Designing a helical minibinder against a Flavobacteriales Crp/Fnr family regulator

A surface that mixes oily and charged side chains poses a double problem. Covering its nonpolar groups releases ordered water, but covering its charges strips away water that the binder must replace with polar partners. The site considered here, on a Crp/Fnr family transcriptional regulator from Flavobacteriales, is such a surface. Every structure below, and every reported gain or loss, is a computational estimate rather than a measurement.

Target sequence, possibly one domain of the protein: MYSLQEIIHHYYPISEQSFNKIEALVMKVEMPKKTIVFDPKQYEPKFYFIAKGSARVYVVDDEGNEVSYILFLEKDYLLSFDGYLHQKPSYEYIELLEDSVLYELNTEDLKYLYETDLELANFGRVLADKFAYYTESRFIDRLSLSATARYIKLIETYPEILQRIPLKYIASYLGITQVSLSRIRAKI

Starting binder: MTEAERWRRLFAELEAVPRDAAFRLEFYRLLVEYLAAGGNPAKRRRIFERIERYVRAYLERKRRER

The binder has 66 residues in three helices. Initially, helix 1 lies against target Phe139, Ile140, Leu143 and Ser144. Helix 2 crosses target Tyr69, Phe131 and Phe139, and its arginines pair with target Asp82 and Asp129. Each design adds mutations to the running best, at first the starting binder. Residues labelled "target" belong to the regulator; all others belong to the binder.

1. The complex between the target and the Ala4→Leu/Arg8→Met/Arg19→Asn variant is predicted to be far less tight than the starting one. Originally, Ala4 grazes target Leu143 and Ser144, Arg8 hydrogen-bonds to the target Ser144 backbone, and Arg19, in a loop, forms a salt bridge with target Glu136. The variant cannot be placed reliably, so its contacts are unknown. Removing the arginines' polar interactions is a plausible cause, and the starting binder stays.

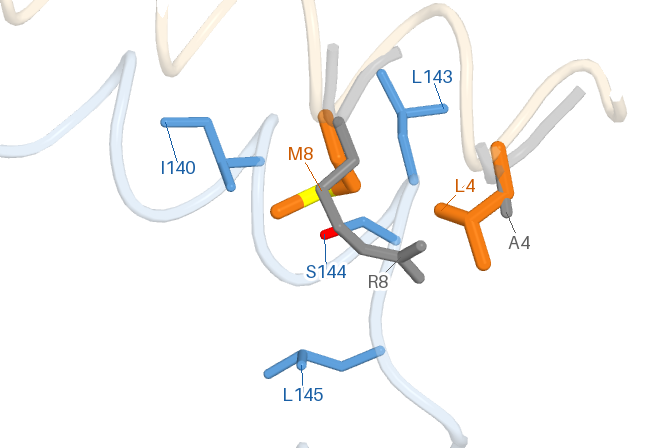
Ala4→Leu and Arg8→Met near target Ile140, Leu143 and Ser144, with the variant laid onto the earlier pose; old side chains are gray, new ones orange and target residues blue. Only one of the repeated predictions is pictured each time, with dashes for its possible hydrogen bonds; the text counts only contacts that most of the models share.

2. Judged against the running best, the Phe11→Ile/Glu15→Arg/Glu49→Asp variant's predicted hold on the target is firmer. In helix 1, Ile11 keeps the phenylalanine's packing on target Ile140 and Leu143 but gives up target Phe139. Arg15 hydrogen-bonds to target Ser144, where the glutamate had no stable partner, while Arg8 loses its backbone bond there. Position 49, in helix 3, stays out of contact. Added positive charge may suit a site bearing several carboxylates. All three mutations are carried forward.

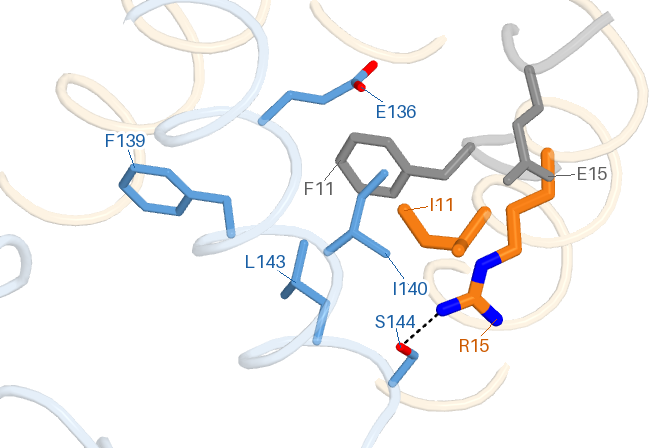
Phe11→Ile and Glu15→Arg with target Glu136, Phe139, Ile140, Leu143 and Ser144.

3. On the computed evidence, Phe23→Arg/Phe27→Tyr is a loss for binding. Both positions lie in helix 2. Phe23 brushes target Glu136, whereas Arg23 finds no lasting partner. Tyr27 keeps the ring's packing on target Glu136 and adds a hydrogen bond, but the binder adopts a different pose. A new hydrogen bond need not improve the interface as a whole, and both mutations are dropped.

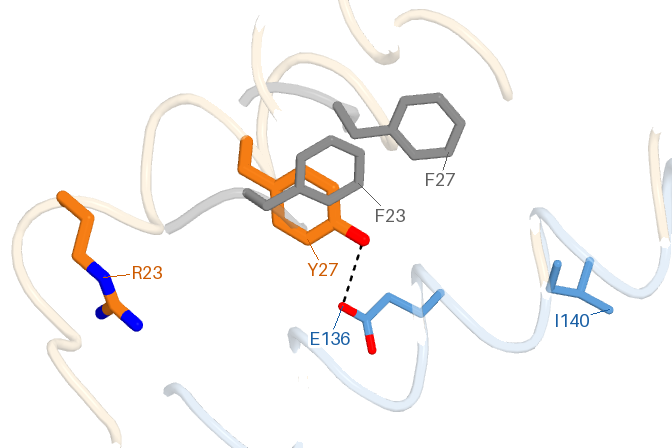
Phe23→Arg and Phe27→Tyr with target Glu136 and Ile140.

4. Trp7→Asn/Phe27→Leu is predicted to strengthen binding to the target. Asn7 touches target Leu143 as the tryptophan did, while Leu27 gives up the ring's contact with target Glu136. The binder shifts, bringing Leu10 and Leu14 onto target Phe139 and breaking Arg19's salt bridge. Removing bulky rings may let helix 1 settle differently against the nonpolar surface. This design becomes the running best.

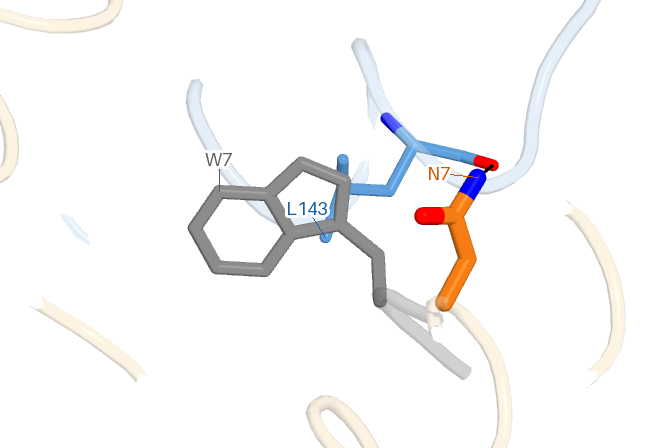
Trp7→Asn beside target Leu143, with the old binder laid onto the new pose.

5. The Tyr34→Leu/Arg61→Asp variant is expected to form a less tight complex with the target than the running best does. Tyr34, in helix 2, rests on target Phe139, but Leu34 makes no consistent contact. Neighboring Leu35 also leaves target Arg138. Position 61, in helix 3, is off the interface in both designs, so lost packing is the more visible explanation, although the charge reversal may contribute. Neither mutation is kept.

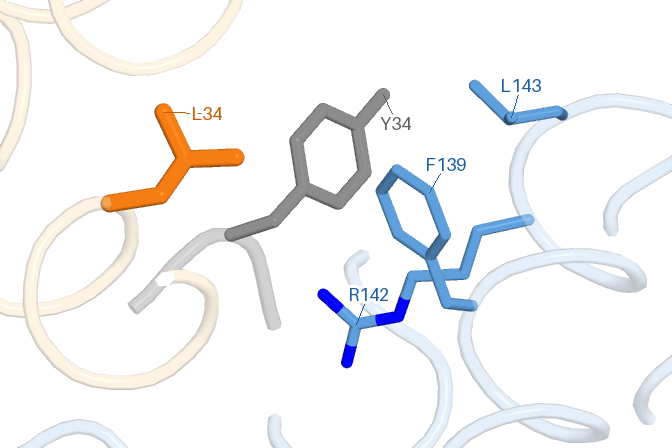
Tyr34→Leu with target Phe139, Arg142 and Leu143.

6. Relative to the running best, the Asn7→Met/Ile11→Phe/Arg44→Leu variant has a firmer modelled hold. Met7 extends the asparagine's contact with target Leu143 to target Phe139. The restored Phe11 covers target Glu136, Phe139 and Ile140, where isoleucine met target Ile140 and Leu143. Position 44, in helix 3, remains out of contact. As the pose shifts, Ala4 and Arg8 gain packing while Leu10 and Leu14 withdraw. Larger nonpolar side chains probably cover this patch more fully, and all three mutations are carried forward.

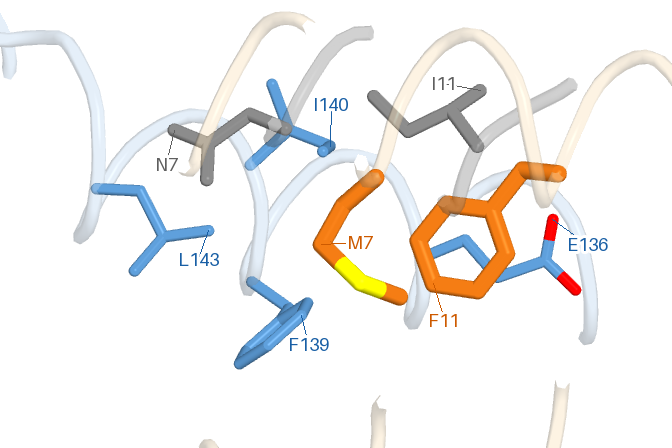
Asn7→Met and Ile11→Phe with target Glu136, Phe139, Ile140 and Leu143, the old binder laid onto the new pose.

7. By prediction, Val32→Pro/Leu35→Phe is a large loss for binding. Val32 packs on target Tyr69 and Tyr91; proline exchanges the latter for target Val59. Phe35 keeps the leucine's packing on target Arg138 and Arg142 and reaches further, to target Tyr69, Tyr173 and Gly175, but loses the backbone hydrogen bond to target Arg142. Proline lacks an amide hydrogen and may distort helix 2. The running best is unchanged.

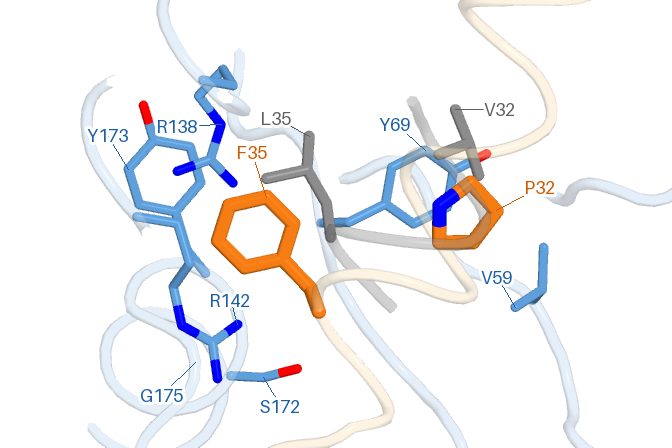
Val32→Pro and Leu35→Phe with target Val59, Tyr69, Arg138, Arg142, Tyr173 and Gly175.

8. Phe11→Asn/Arg19→Tyr/Val32→Tyr is computed to weaken binding greatly. Asn11 only skims the surface where phenylalanine packed, and Tyr19 loses the arginine's salt bridge to target Glu136. Tyr32 leaves target Tyr91 for target Phe131 and Thr135, hydrogen-bonding to the threonine. The pose shifts, and Arg24 trades target Asp129 for target Glu136. The new polar contacts apparently cannot repay the lost packing and charge pairs, and the design is set aside.

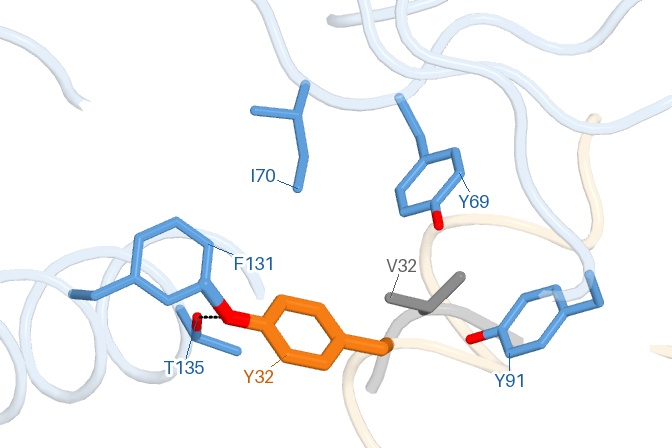
Val32→Tyr with target Tyr69, Ile70, Tyr91, Phe131 and Thr135.

9. The complex between the target and the Arg24→Pro/Leu31→Tyr/Ala36→Ser variant is modelled as much less tight than that of the running best. Pro24 touches target Ala132 but cannot replace the salt bridge to target Asp129. Leu31 lies across target Thr135, Glu136 and Phe139; tyrosine keeps the last and turns toward target Tyr69 and Arg138, hydrogen-bonding to the arginine. Ser36 loosens the alanine's contact with target Val67. Any of these disturbances along helix 2 could be responsible, and none is kept.

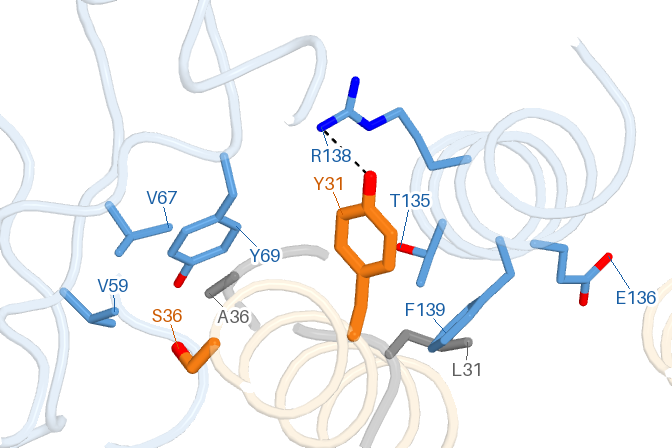
Leu31→Tyr and Ala36→Ser with target Val67, Tyr69, Thr135, Glu136, Arg138 and Phe139.

10. Judged against the running best, the Glu3→Ser/Arg24→Lys/Tyr34→Met variant's expected hold is far looser. Position 3, in helix 1, grazes target Leu143 either way. Met34 retains the tyrosine's contact with target Phe139 and adds target Arg142. Lys24, however, loses the salt bridge to target Asp129 and just brushes target Ala128. Lysine preserves the charge but may lack the reach and hydrogen-bonding geometry of arginine. The running best stands.

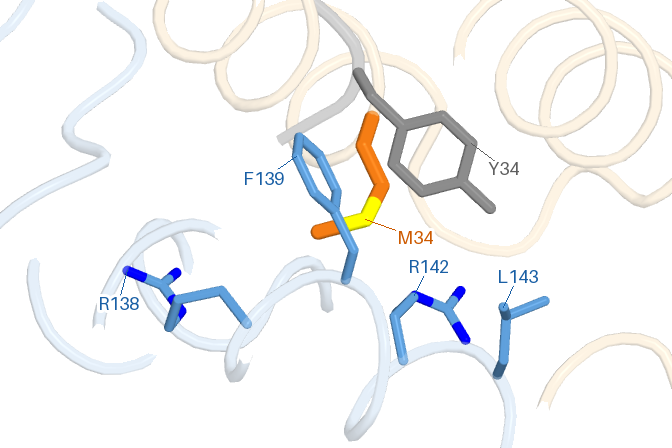
Tyr34→Met with target Arg138, Phe139, Arg142 and Leu143.

11. The calculations make Arg19→Asn/Tyr34→Leu a large loss for binding. Neutral Asn19 gives up the salt bridge to target Glu136, and Arg24 moves onto that glutamate, abandoning target Asp129. Leu34 this time reaches target Phe139 and Arg142, but Leu31 and Leu35 lose some packing. One arginine may be unable to serve both carboxylates, though the change at position 34 could also matter. Both mutations are discarded.

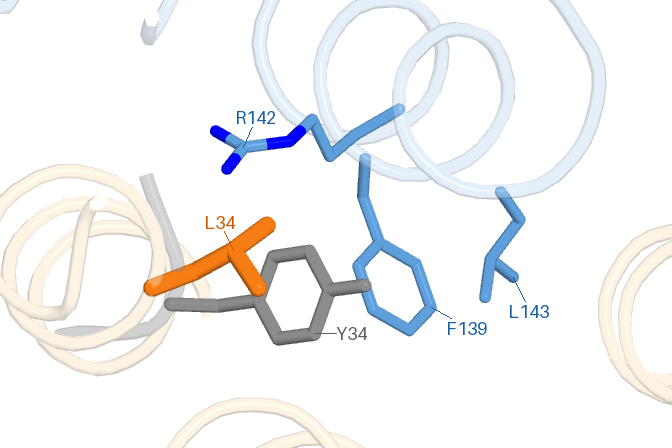
Tyr34→Leu with target Phe139, Arg142 and Leu143.

12. Arg24→Lys/Arg29→Trp is expected to weaken binding to the target. Lys24 again fails to hold target Asp129. Arg29, in helix 2, pairs with target Asp82 and packs on target Tyr91. Tryptophan keeps that packing, adds target Glu92 and hydrogen-bonds to the aspartate, but offers no countercharge. Extra surface contact seems a poor exchange for the salt bridges, and the running best is retained.

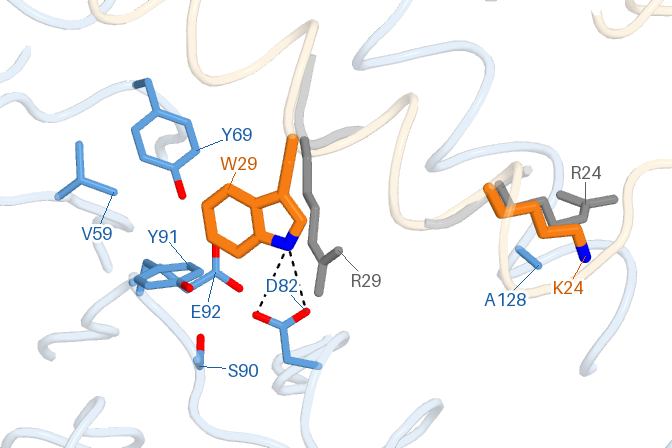
Arg24→Lys and Arg29→Trp with target Asp82, Tyr91, Glu92 and Ala128.

13. The Leu31→Ala/Ile51→Val variant is predicted to bind far less tightly than the running best. Ala31 loses the leucine's contacts with target Thr135 and Glu136 and scarcely reaches target Phe139. Val51, in helix 3, still touches target Phe139 as isoleucine did. Both mutations remove nonpolar volume, and a gap at position 31 is the likelier cost. Neither is carried forward.

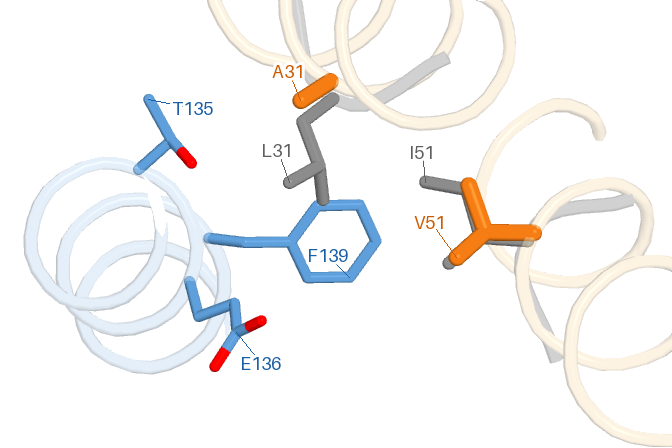
Leu31→Ala and Ile51→Val with target Thr135, Glu136 and Phe139.

14. Compared with the running best, the Phe11→Lys/Tyr34→Phe variant's computed hold is much looser. Lys11 keeps target Ile140 and hydrogen-bonds to target Ser144, but leaves target Glu136 and Phe139. Phe34 preserves the contact with target Phe139 and adds target Arg142. The pose shifts, and Ala4 and Met7 lose packing. A charged side chain probably suits the nonpolar patch poorly, though the missing tyrosine hydroxyl cannot be excluded. The design is dropped.

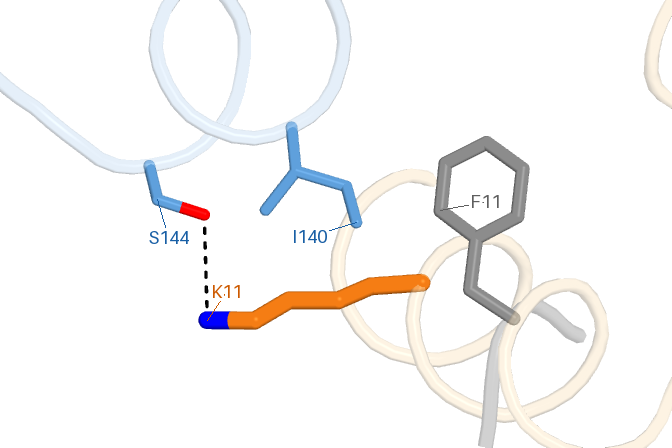
Phe11→Lys with target Ile140 and Ser144, the old binder laid onto the new pose.

15. In the models, Leu31→Arg/Val32→Leu is a large loss for binding. Arg31 touches the same residues as leucine and adds a hydrogen bond to target Thr135, but forms no salt bridge. Leu32 leaves target Tyr69 and Tyr91 for target Val59. An unpaired charge beside target Phe139 may be costly, as may losing the valine's fit against the tyrosines. The running best remains.

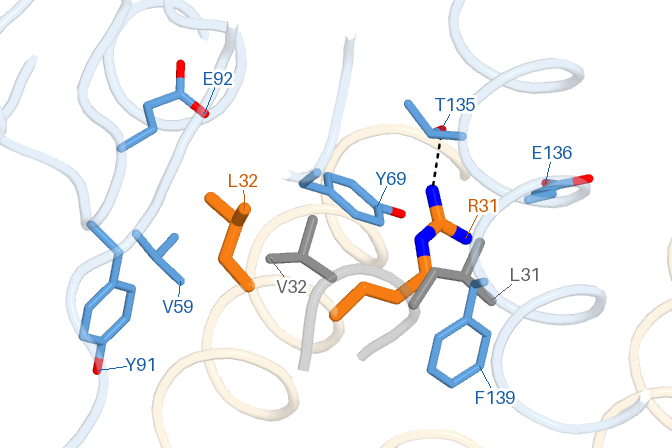
Leu31→Arg and Val32→Leu with target Val59, Tyr69, Tyr91, Thr135, Glu136 and Phe139.

16. Arg8→His/Arg24→Lys/Phe48→Tyr is predicted to weaken binding sharply. His8 loses the arginine's packing on target Ile140 and its hydrogen bond to target Ser144. Lys24 pairs with target Glu136 instead of target Asp129. Phe48, in helix 3, rests on target Phe139 and Leu143, whereas Tyr48 holds neither, perhaps because its hydroxyl resists burial. With all three helices altered and the pose shifted, no single cause can be assigned. None of the mutations is kept.

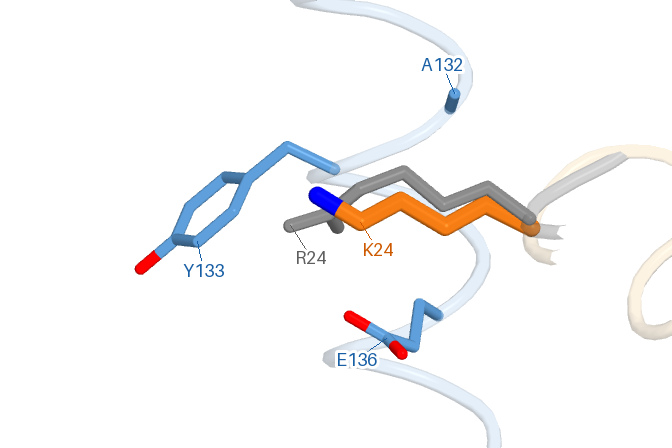
Arg24→Lys with target Ala132, Tyr133 and Glu136, the old binder laid onto the new pose.

17. The complex between the target and the Phe11→Met/Tyr28→Leu/Arg29→Asp variant is computed to be far less tight than that of the running best. No dependable pose emerges, so only the old contacts offer clues. The design removes the Phe11 ring and that of Tyr28, which packs among target Phe81, Phe131 and Thr135 from helix 2 and hydrogen-bonds to target Glu92. Asp29 may also repel target Asp82, the arginine's former partner. The design is set aside.

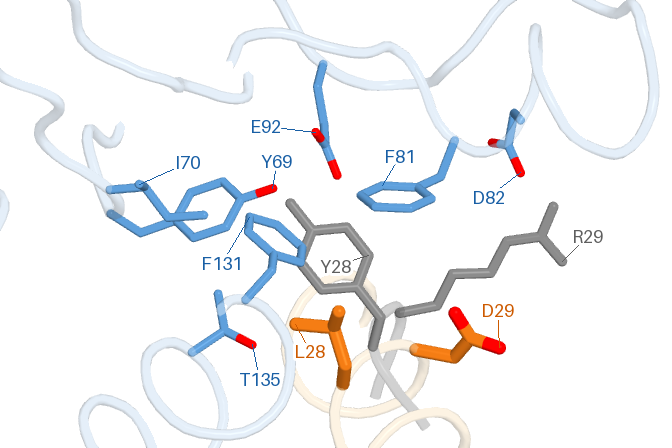
Tyr28→Leu and Arg29→Asp with target Phe81, Asp82, Glu92, Phe131 and Thr135.

18. Judged against the running best, the Arg19→Asn/Arg24→Phe/Tyr28→Phe variant's predicted hold is looser. Asn19 and Phe24 find no lasting partners, forfeiting the salt bridges to target Glu136 and Asp129. Phe28 keeps the ring's packing on target Phe81, Phe131 and Thr135 but loses target Glu92. The lost polar contacts probably explain the decline, while the retained ring may limit it. These mutations are also dropped.

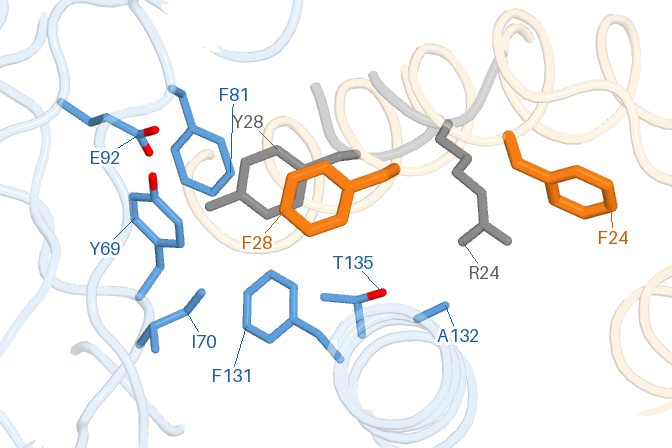
Arg24→Phe and Tyr28→Phe with target Phe81, Glu92, Phe131, Ala132 and Thr135.

The overall best is design 6, which has a confidently modelled interface and is predicted to bind far better than the starting binder. Its net changes are Trp7→Met/Glu15→Arg/Phe27→Leu/Arg44→Leu/Glu49→Asp.

Final binder: MTEAERMRRLFAELRAVPRDAAFRLELYRLLVEYLAAGGNPAKLRRIFDRIERYVRAYLERKRRER

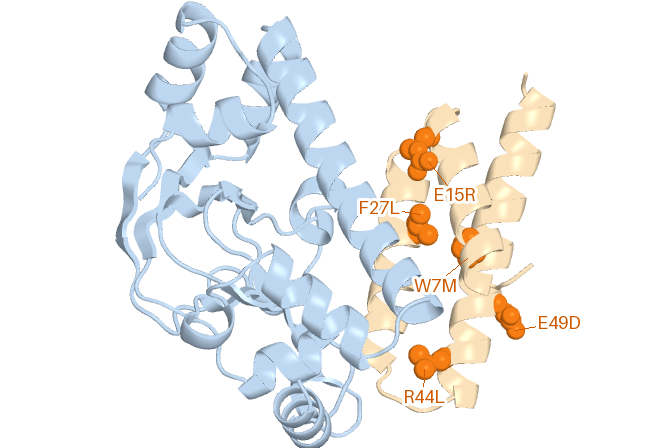
The whole final complex, with the target pale blue, the binder pale orange and side chains that differ from the start as orange spheres.

Because mutations always come in groups, the preferences at individual positions are inferences. The predictions favor a nonpolar cluster around target Phe139, Ile140 and Leu143, supplied by Met7, Phe11, Leu31, Tyr34, Phe48 and Ile51. Position 11 takes a sizeable hydrophobic side chain: isoleucine and phenylalanine each appear in an improved design. Along helix 2, the models favor Tyr28 for both its ring and its bond to target Glu92, compact Val32 against target Tyr69 and Tyr91, and Leu35 beside target Arg138 and Arg142.

Around this packing, they favor arginines: Arg24 for target Asp129, Arg29 for target Asp82, Arg8 for target Ser144 and Arg19 for target Glu136, although the last two contacts can lapse in an improved design. They disfavor lysine as a substitute at position 24, proline in helix 2, small or polar side chains at positions 11 and 31, and hydrogen bonds gained at the expense of packing or charge pairing.